# Side-chain swaps in an antibody against an Asp23/Gls24 family protein

The target is an Asp23/Gls24 family envelope stress response protein from Microbacterium sp.

Target sequence: MSDLEPLARRVDDALRAVDGVVDVYAARPLAARVLRTTLDADAPLSAVTENTDGLTVEVSIGVTDASPSVDTARRAAIAVGEALGGTPASLTVRVSRVVRDAGAVGAGGVA

Starting antibody Fv, with its heavy (H:) and light (L:) chains each numbered sequentially: VH: QVQLVQSGAEVKKPGSSVKVSCKASGGTLNFLFVSWVRQAPGQGLEWMGGIIPVLGIANYAQKFQGRVTITADESTSTAYMELSSLRSEDTAVYYCAREAYTPGSGALDYWGRGTLVTVSS VL: DIQMTQSPSTLSASVGDRVTITCRASEGINNYLAWYQQKPGKAPKLLIYKASSLESGVPSRFSGSRSGTEFTLTISSLQPDDFATYYCQQSDSSPWTFGGGTKVEIK

Predicted structure:
């Protein structure tokens, strides 16, 4: 049985680096709320669970309206796949919030 | 090295539909973005749409909205593009291509050889 | 939709020439621009991604640059293998769009 908490934190970190992602939310809000009140603030927000066919990954993100949500979801999915190191997984991406962008938000800067 | 193998050339009548397949060999499409791009004879490249197989989410260029359906079968590592209500101006080579390893770059680093679809009476 | 205006549409050049092709985006696209080379009867081949990054296996005579919404592909010393059509493509926002192409021909 592997400890999936470090992998879930890698997923959270990867998502935060994605252009158009402004925030990462608890993928399972009720369970995450209980964990935050009883555990430290370092608990991962994304959910990574193991099953017989591989991993199941659930993420919840806030995105800027400066780019279409589908493009941000695409970038997020690719970033999750890289964080998983090619491990087979199913992925659910929830766009839980769309934030009106006042211009150059976070990762959307000139590179 | 991954190769994208496309289905063979097709001749279609106006008003019919065509479904082109794109199979990844030597890898998976799972977390990759697969695009469909067409090129009419003597013309430039035109993006039609794409899909992220792991999400099952497809998006389409507005020009093709309502006529194109892009799907993927993760178990066979195959993406499909179906274009309906064919017209003579849909005569083109249809390419599938996948997005490069650089996360979210949108650069298409692997291309199929193309599938010629000819629409004529 | 973001329009990609590519110029020139045709360019005549000799082996050894420095060749410059430009694309201008109708809106900001950050660095989400790729350059492709296409020869007759073949699929496009990726040359440059993220505006200036050289794809593996592509000769170093190819380079890309950006100034605002204007992007440039440069071939420092044209070779016989470089006579082809070149396309730019933006991937900042769906729908992704290509420039109209630049055919590089023998002078």
């Amino acid at each position: 049985m592997s400890d999936l908490e470090p992998l879930a934190r890698r997923v959270d970190d990867a998502l935060r680096a994605v252009d158009g992602v402004v925030d990462v939310y608890a993928a399972r809000p009720l369970a995450a709320r209980v964990l935050r009140t009883t555990l430290d603030a370092d608990a991962p927000l994304s959910a990574v669970t193991e099953n017989t066919d591989g991993l199941t990954v659930e993420v919840s993100i806030g995105v800027t309206d400066a780019s279409p949500s589908v493009d941000t979801a695409r970038r997020a999915a690719i970033a999750v796949g890289e964080a998983l190191g090619g491990t087979p997984a199913s992925l659910t991406v929830r766009v839980s919030r769309v934030v009106r962008d006042a211009g150059a938000v976070g990762a959307g800067g000139v590179a | 090295q991954v190769q994208l193998v496309q289905s063979g050339a097709e001749v279609k009548k106006p008003g019919s539909s065509v479904k082109v397949s794109c199979k990844a060999s030597g890898g998976t499409l799972n977390f990759l973005f697969v695009s469909w791009v067409r090129q009419a004879p003597g013309q430039g490249l035109e993006w039609m749409g794409g899909i992220i197989p792991v999400l099952g989410i497809a998006n389409y260029a507005q020009k093709f909205q309502g006529r194109v359906t892009i799907t993927a079968d993760e178990s066979t590592s195959t993406a499909y593009m179906e274009l309906s209500s064919l017209r003579s101006e849909d005569t083109a080579v249809y390419y599938c291509a996948r997005e490069a390893y650089t996360p979210g770059s949108g650069a298409l680093d692997y291309w199929g050889r193309g599938t010629l679809v000819t629409v004529s009476s | 939709d973001i329009q990609m205006t590519q110029s020139p549409s045709t360019l005549s050049a000799s082996v050894g020439d420095r060749v410059t092709i430009t694309c201008r985006a109708s809106e900001g696209i950050n660095n989400y621009l790729a350059w492709y080379q296409q020869k007759p009867g073949k699929a496009p081949k990726l040359l440059i991604y993220k505006a200036s990054s050289l794809e593996s296996g592509v000769p170093s005579r190819f380079s890309g640059s950006r100034s605002g919404t204007e992007f440039t592909l440069t071939i420092s010393s044209l070779q016989p293998d470089d006579f082809a059509t070149y396309y730019c493509q933006q991937s900042d926002s769906s729908p992704w769009t290509f420039g109209g192409g630049t055919k590089v021909e023998i002078k």

All structures and binding outcomes here come from computation, and none has been measured.

## Step 1: H:Leu32Ala

Is binding predicted to be stronger or weaker with H:Leu32Ala?

Stronger, and this variant becomes the template, the best design so far and the base for further swaps. Neither leucine nor alanine keeps a lasting contact with the target from this CDR-H1 position, so the contacts do not explain the gain. The smaller side chain may help the loop settle its neighbours, H:Phe31 and H:Phe33, which do touch the target.

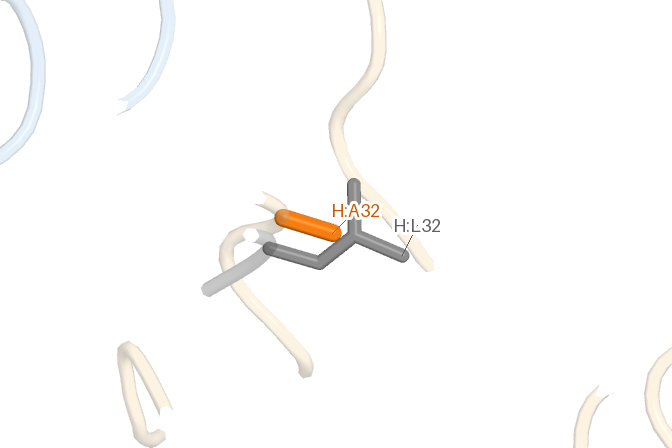
H:Leu32Ala, with the old side chain gray and the new one orange; target residues, blue in these close-ups, are too distant to appear. Each close-up shows one of several predicted models, with close polar atoms joined by dashes; the text follows the consensus of the predictions, so the two can differ.

## Step 2: H:Glu99Val

Is H:Glu99Val tolerated without a loss of predicted affinity?

No, predicted affinity falls sharply, and the template stays. H:Glu99, in CDR-H3, forms a salt bridge with the target's Arg74 and rests against Ile78 on the same helix. Valine is shorter and uncharged, so it cannot pair with the arginine. That probably explains the loss, although the variant cannot be placed reliably on the target.

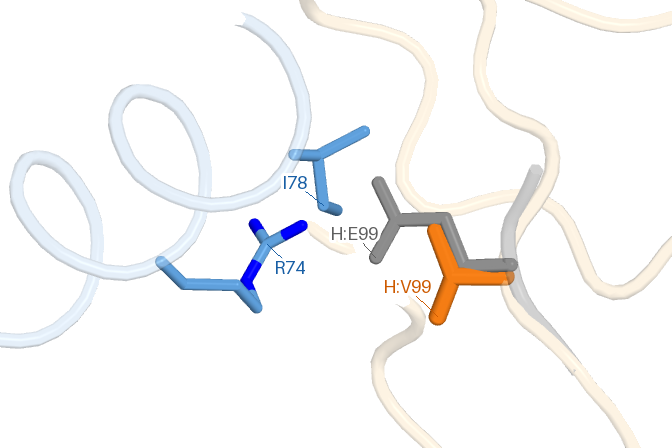
H:Glu99Val overlaid on the template's pose, with target Arg74 and Ile78.

## Step 3: H:Pro53His/H:Val54Ser

What is the net effect of H:Pro53His/H:Val54Ser on modelled binding?

A large predicted loss, so neither swap is kept. In CDR-H2, H:Val54 lies against Ser90 and Leu91 of a target strand, while H:Pro53 makes no regular contact. Serine offers less nonpolar surface, and removing proline may loosen the loop. Either could be responsible, and the variant's position is too uncertain to show new contacts.

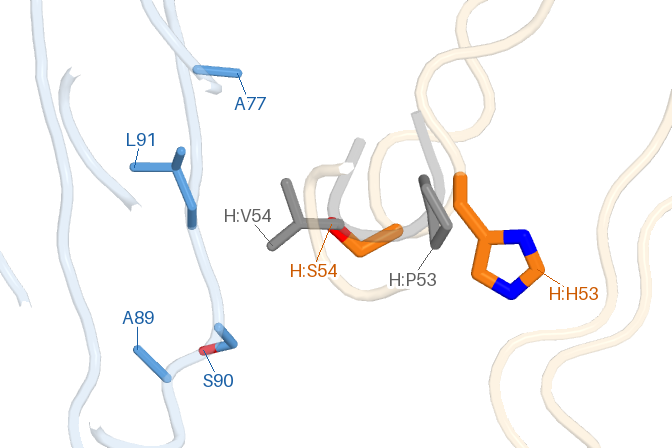
H:Pro53His/H:Val54Ser near target Ala77, Ala89, Ser90 and Leu91.

## Step 4: L:Tyr32Asn

Does L:Tyr32Asn make predicted binding stronger or weaker?

Neither; it is about equal, and the template keeps its tyrosine. L:Tyr32, in CDR-L1, hydrogen-bonds to the target's Asp19 and leans on both Asp19 and Arg75. The shorter asparagine gives up these contacts, while H:Tyr101 gains one with Ile78. Either the tyrosine contributes little, or the new packing compensates.

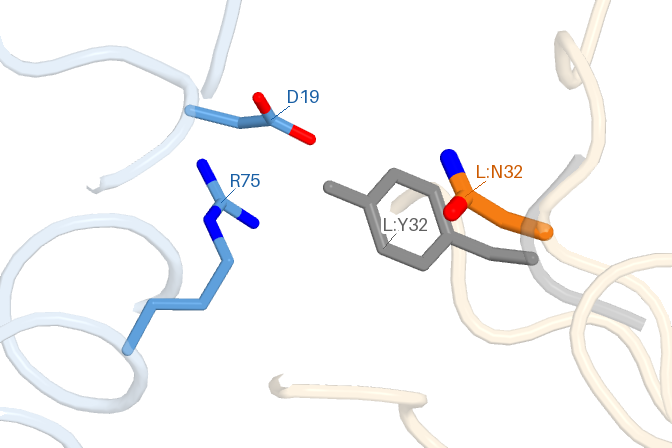
L:Tyr32Asn with target Asp19 and Arg75.

## Step 5: H:Phe33Val

Can the template take H:Phe33Val and keep its predicted affinity?

No, much of the predicted affinity is lost, and the swap is dropped. The ring of H:Phe33, in CDR-H1, sits against the target's Arg74. An aromatic face suits the flat, positively charged end of arginine, and valine has neither that face nor the reach. This is a likely cause, though no dependable bound structure emerges.

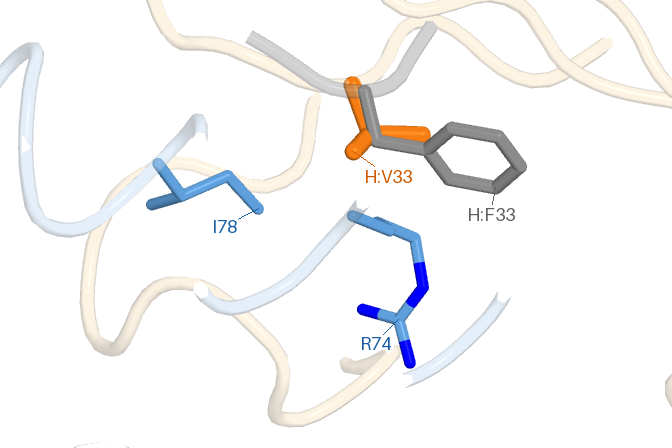
H:Phe33Val overlaid on the template's pose, beside target Arg74 and Ile78.

## Step 6: H:Glu99Phe/L:Tyr32Ile

How does H:Glu99Phe/L:Tyr32Ile change computed binding overall?

It brings a large predicted loss and an uncertain binding mode, and the template stands. Phenylalanine cannot reproduce the salt bridge from H:Glu99 to the target's Arg74, nor isoleucine the hydrogen bond from L:Tyr32 to Asp19. Steps 2 and 4 make the glutamate the likelier cause, but this pair does not separate them.

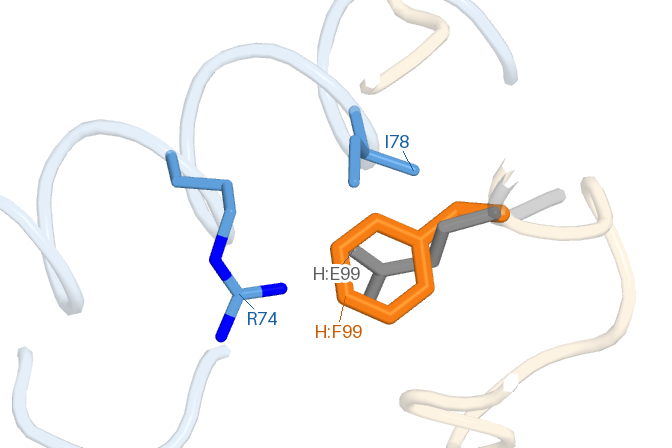
H:Glu99Phe overlaid on the template's pose, with target Arg74 and Ile78.

## Step 7: H:Phe33Leu

Which word fits the expected binding of H:Phe33Leu, stronger or weaker?

Weaker, by a wide predicted margin, so H:Phe33 remains. Leucine is nearer to phenylalanine in size than valine is, yet this variant also lacks a trustworthy placement. Together the two swaps suggest that the target's Arg74 needs a flat ring here, and that nonpolar bulk alone is insufficient.

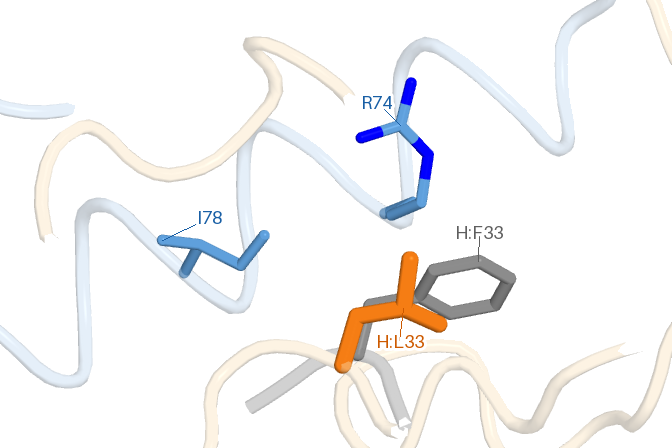
H:Phe33Leu superimposed on the template's pose, near target Arg74 and Ile78.

## Step 8: H:Val54Leu/H:Gly104Gln

Is H:Val54Leu/H:Gly104Gln tolerated without a cost in modelled affinity?

No, the predicted cost is large, and both swaps are discarded. Leucine lengthens the side chain that meets the target's Ser90 and Leu91. Glutamine adds one in CDR-H3, where H:Gly104 only grazes Arg74 and Arg75. Crowding at the strand or a reshaped loop is possible, but the variant docks too uncertainly to tell.

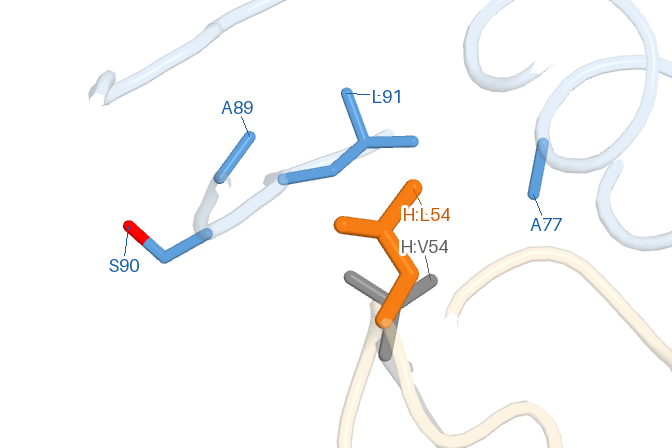
H:Val54Leu with target Ala77, Ala89, Ser90 and Leu91.

## Step 9: H:Phe31Trp

What does H:Phe31Trp do, on balance, to predicted binding?

It causes a large predicted loss, leaving the template unchanged. H:Phe31 nestles between the target's helix, at Val80, Gly81 and Leu84, and its strand, at Ala89 and Leu91. With no side chain, Gly81 leaves room for a ring to lie close. Tryptophan's double ring is probably too big for this nonpolar hollow, though no reliable structure confirms a clash.

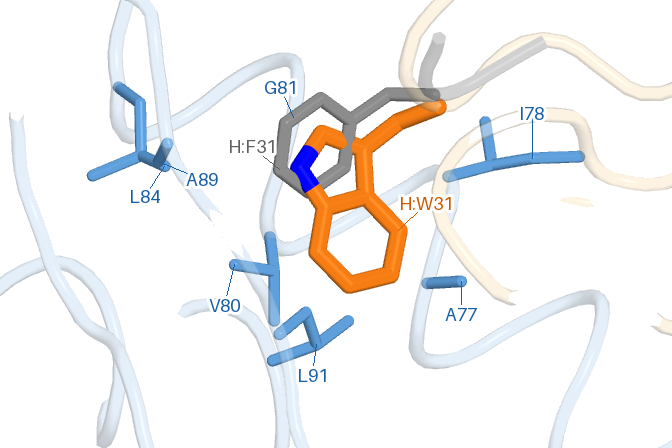
H:Phe31Trp overlaid on the template's pose, among target Val80, Gly81, Leu84, Ala89 and Leu91.

## Step 10: H:Glu99Pro/H:Ala100Lys/H:Gly104Glu/L:Tyr32Glu

Is the H:Glu99Pro/H:Ala100Lys/H:Gly104Glu/L:Tyr32Glu variant predicted to bind more strongly or more weakly?

Far more weakly, with no clear modelled placement, and nothing carries forward. Proline removes the salt bridge to the target's Arg74, and L:Glu32 puts an acid where tyrosine met the acidic Asp19. H:Ala100 and H:Gly104, previously with little or no target contact, both become charged. The swaps cannot be judged separately, but the new H:Glu104 evidently does not rescue the design.

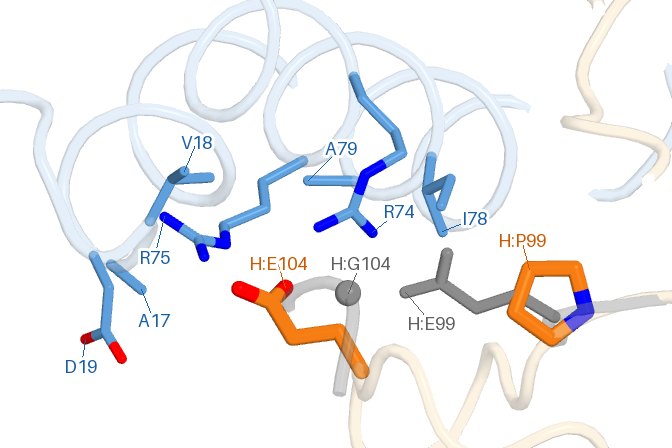
H:Glu99Pro/H:Gly104Glu overlaid on the template's pose, near target Asp19, Arg74, Arg75 and Ile78.

## Step 11: H:Asn59Thr/H:Thr102Val

Does predicted affinity hold up under H:Asn59Thr/H:Thr102Val?

Yes, it is even predicted to improve, and the pair enters the template. H:Asn59, in CDR-H2, only brushes the target's Val70, whereas threonine packs against it, plausibly helped by its methyl group. In CDR-H3, H:Thr102 has a faint contact with Ile78, and valine has no persistent one. The Val70 packing could explain the gain, but neither swap is tested alone.

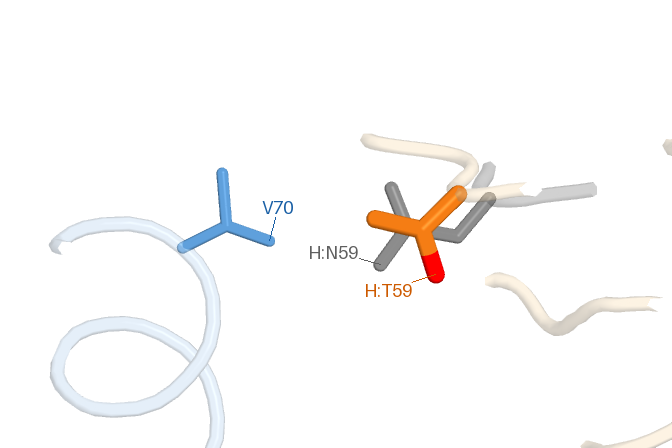
H:Asn59Thr next to target Val70.

## Step 12: H:Phe31Met/H:Glu99Gln

What is the net predicted effect of H:Phe31Met/H:Glu99Gln on binding?

A large predicted loss, and the template is retained. Methionine replaces the rigid ring against the target's Gly81, Leu84, Ala89 and Leu91 with a flexible chain. Glutamine keeps glutamate's shape but lacks the charge that pairs with Arg74. Both look conservative, yet either could undo a key contact, and the variant's docking is unresolved.

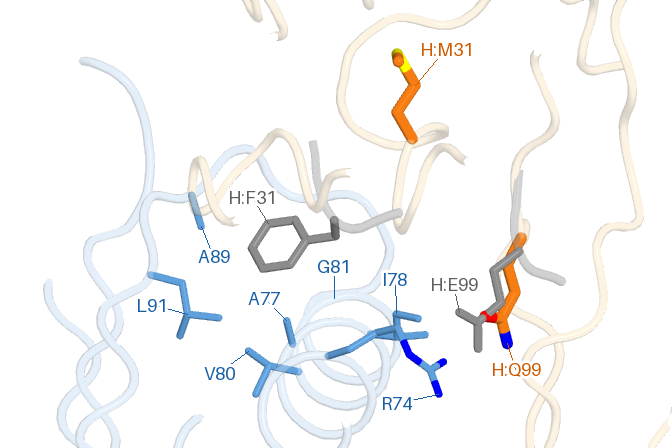
H:Phe31Met/H:Glu99Gln overlaid on the template's pose, with target Arg74, Ile78, Gly81 and Leu91.

## Step 13: H:Gly104Leu/L:Ser52Thr/L:Ser91Ile/L:Ser93Asp

Is modelled binding stronger or weaker after H:Gly104Leu/L:Ser52Thr/L:Ser91Ile/L:Ser93Asp?

Much weaker in the prediction, so all are set aside. H:Gly104 and L:Ser91, the latter in CDR-L3, both skim the target's Arg74 and Arg75, and enlarging them together might crowd that region. L:Ser93 touches Pro68 and gains a charge, while L:Ser52, in CDR-L2, has no regular contact. Without a credible structure, the cause stays open.

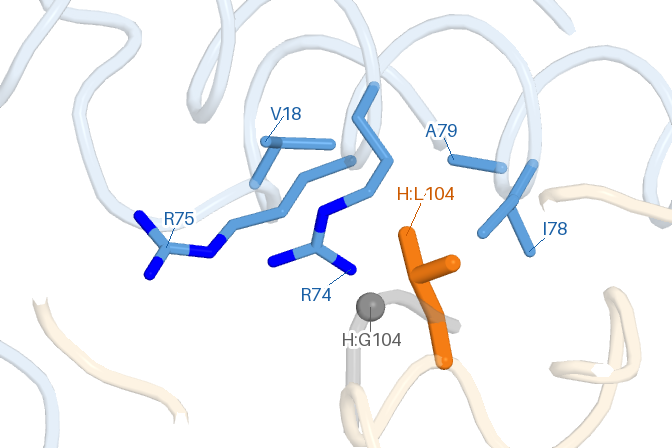
H:Gly104Leu overlaid on the template's pose, near target Arg74, Arg75 and Ile78.

## Step 14: H:Tyr101Phe/L:Tyr32Asn/L:Ser93Tyr/L:Trp96Ile

Is H:Tyr101Phe/L:Tyr32Asn/L:Ser93Tyr/L:Trp96Ile tolerated without losing predicted affinity?

No, predicted affinity drops steeply, the placement is unreliable, and the template stays. H:Tyr101, in light contact with the target's Ile78 and Glu82, loses its hydroxyl, and L:Ser93 grows bulky beside Pro68. L:Tyr32Asn alone was about neutral earlier. Replacing L:Trp96, in CDR-L3, removes another aromatic partner of Arg74, which makes it a reasonable but unproven suspect.

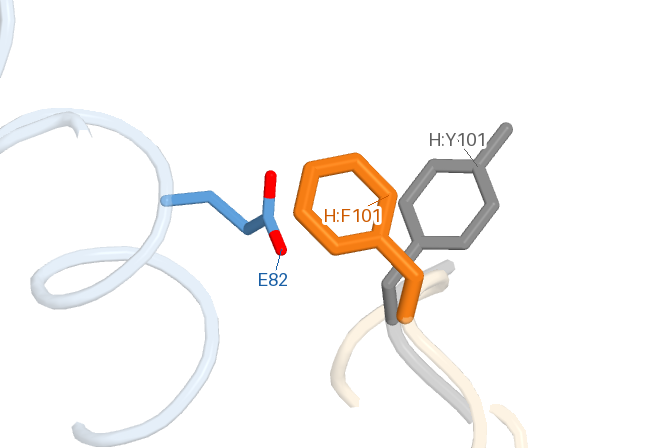
H:Tyr101Phe overlaid on the template's pose, beside target Glu82.

## Step 15: H:Ile52Thr

What net change in computed binding follows from H:Ile52Thr?

A net predicted gain, and this becomes the template. H:Ile52, in CDR-H2, presses on the target's Arg74, while the smaller threonine only grazes Arg74 and Ala77. L:Ser93 also loses its contact with Pro68, and L:Ser94 its hydrogen bonds to Asp71. These losses do not explain an improvement; perhaps a smaller, more polar neighbour lets the arginine settle better.

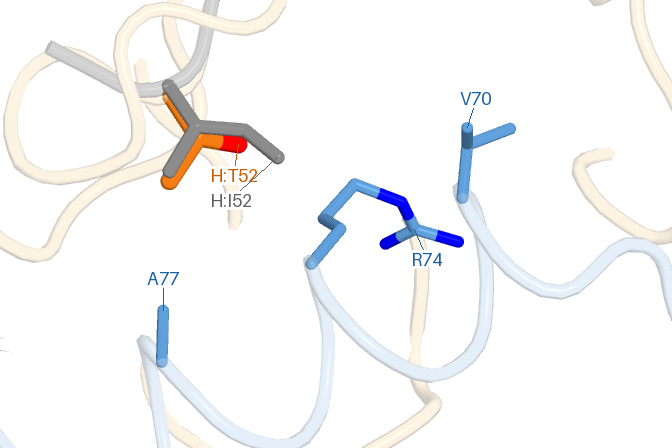
H:Ile52Thr with target Val70, Arg74 and Ala77.

## Step 16: H:Phe31Ser/H:Thr52Tyr/H:Val54Trp/L:Ser91Gln

Should we expect stronger or weaker binding from H:Phe31Ser/H:Thr52Tyr/H:Val54Trp/L:Ser91Gln?

Far weaker binding is predicted, and none of these swaps is adopted. Serine would leave the hollow around the target's Gly81 and Leu91 largely empty. Tyrosine and tryptophan add big rings beside Arg74 and the strand, respectively, while L:Ser91 has no lasting contact to lose. Both a cavity and crowding are plausible, but the bound arrangement is uncertain.

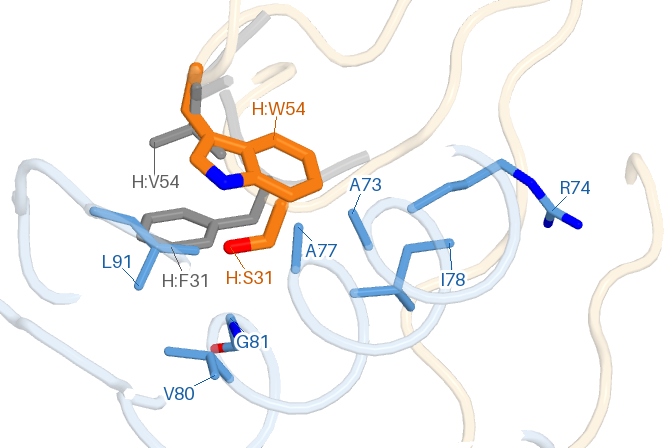
H:Phe31Ser/H:Val54Trp overlaid on the template's pose, near target Ala77, Val80, Gly81 and Leu91.

## Step 17: H:Pro103Gly/H:Gly104Tyr/H:Leu108Phe/L:Asp92Tyr

Can the template accept H:Pro103Gly/H:Gly104Tyr/H:Leu108Phe/L:Asp92Tyr without losing modelled affinity?

Yes, predicted affinity even rises, and all four join the template. In CDR-L3, L:Tyr92 reaches Gly108 in a target loop, where the aspartate had no stable contact. In CDR-H3, H:Pro103 gives up its contact with Ala79 and H:Gly104 its faint one with Arg75, and none of the three new heavy-chain residues holds onto the target.

Elsewhere, H:Val102 gains a backbone hydrogen bond to the target's Glu82, while H:Asn30 loses its bond to the backbone of Ala89. A reshaped CDR-H3 and the new tyrosine contact may both help, but no single swap can be credited. Position H:104 can evidently hold a large residue in this setting.

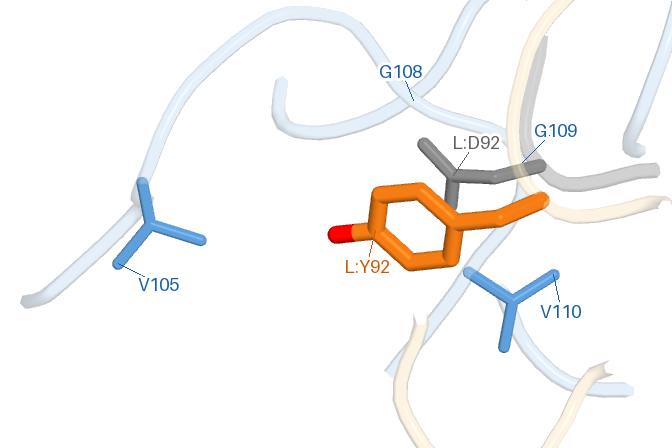
L:Asp92Tyr near target Val105, Gly108, Gly109 and Val110.

## Step 18: H:Val54Phe

What is the net effect of H:Val54Phe on predicted binding?

A large predicted loss, so valine stays. Phenylalanine still lies against the target's Ser90 and Leu91, so the contacts alone do not explain the drop. The ring may fit this strand less comfortably than compact valine, consistent with the earlier variants carrying leucine or tryptophan here.

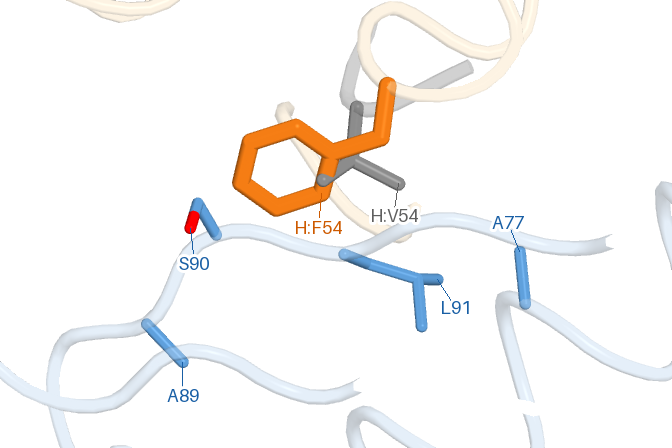
H:Val54Phe with target Ala77, Ala89, Ser90 and Leu91.

## The best design and what this target wants

The best design comes from step 17 and carries H:Leu32Ala/H:Ile52Thr/H:Asn59Thr/H:Thr102Val/H:Pro103Gly/H:Gly104Tyr/H:Leu108Phe/L:Asp92Tyr. It is predicted to bind far better than the starting antibody, with a confidently modelled interface.

Its sequence: VH: QVQLVQSGAEVKKPGSSVKVSCKASGGTLNFAFVSWVRQAPGQGLEWMGGITPVLGIATYAQKFQGRVTITADESTSTAYMELSSLRSEDTAVYYCAREAYVGYSGAFDYWGRGTLVTVSS VL: DIQMTQSPSTLSASVGDRVTITCRASEGINNYLAWYQQKPGKAPKLLIYKASSLESGVPSRFSGSRSGTEFTLTISSLQPDDFATYYCQQSYSSPWTFGGGTKVEIK

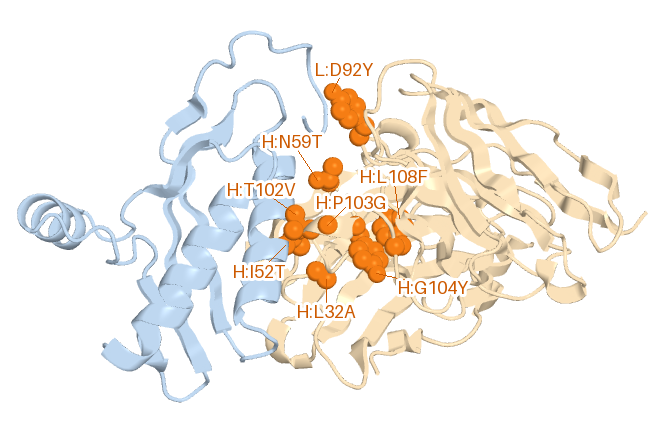
The whole final complex, with the target pale blue, the binder pale orange and side chains that differ from the start as orange spheres.

The predictions favor surrounding the target's Arg74 with an acid at H:99 and aromatic rings at H:33 and L:96. Single swaps support H:Glu99 and H:Phe33, while the case for L:Trp96 is less direct. Nearby at H:52, threonine is preferred to isoleucine.

They also favor well-fitted nonpolar side chains where the target's helix meets its strand: phenylalanine at H:31 over Gly81, Leu84 and Leu91, and compact valine at H:54 against Ser90 and Leu91. H:Leu55 covers Ala73, Ala77, Leu91 and Val93, and H:Ile57 meets Val70, though neither is varied here.

The edges appear more adaptable. H:Tyr101 and H:Val102 engage the target's Glu82, L:Tyr92 meets Gly108, and L:Asn30 hydrogen-bonds to the backbone of Val110 and Ala111. L:Tyr32 bonds to Asp19 but seems replaceable.

The predicted gains come from adjusting residues around the core while keeping its main side chains. The predictions argue against removing the charge at H:99, making H:33 aliphatic, or enlarging H:31 or H:54.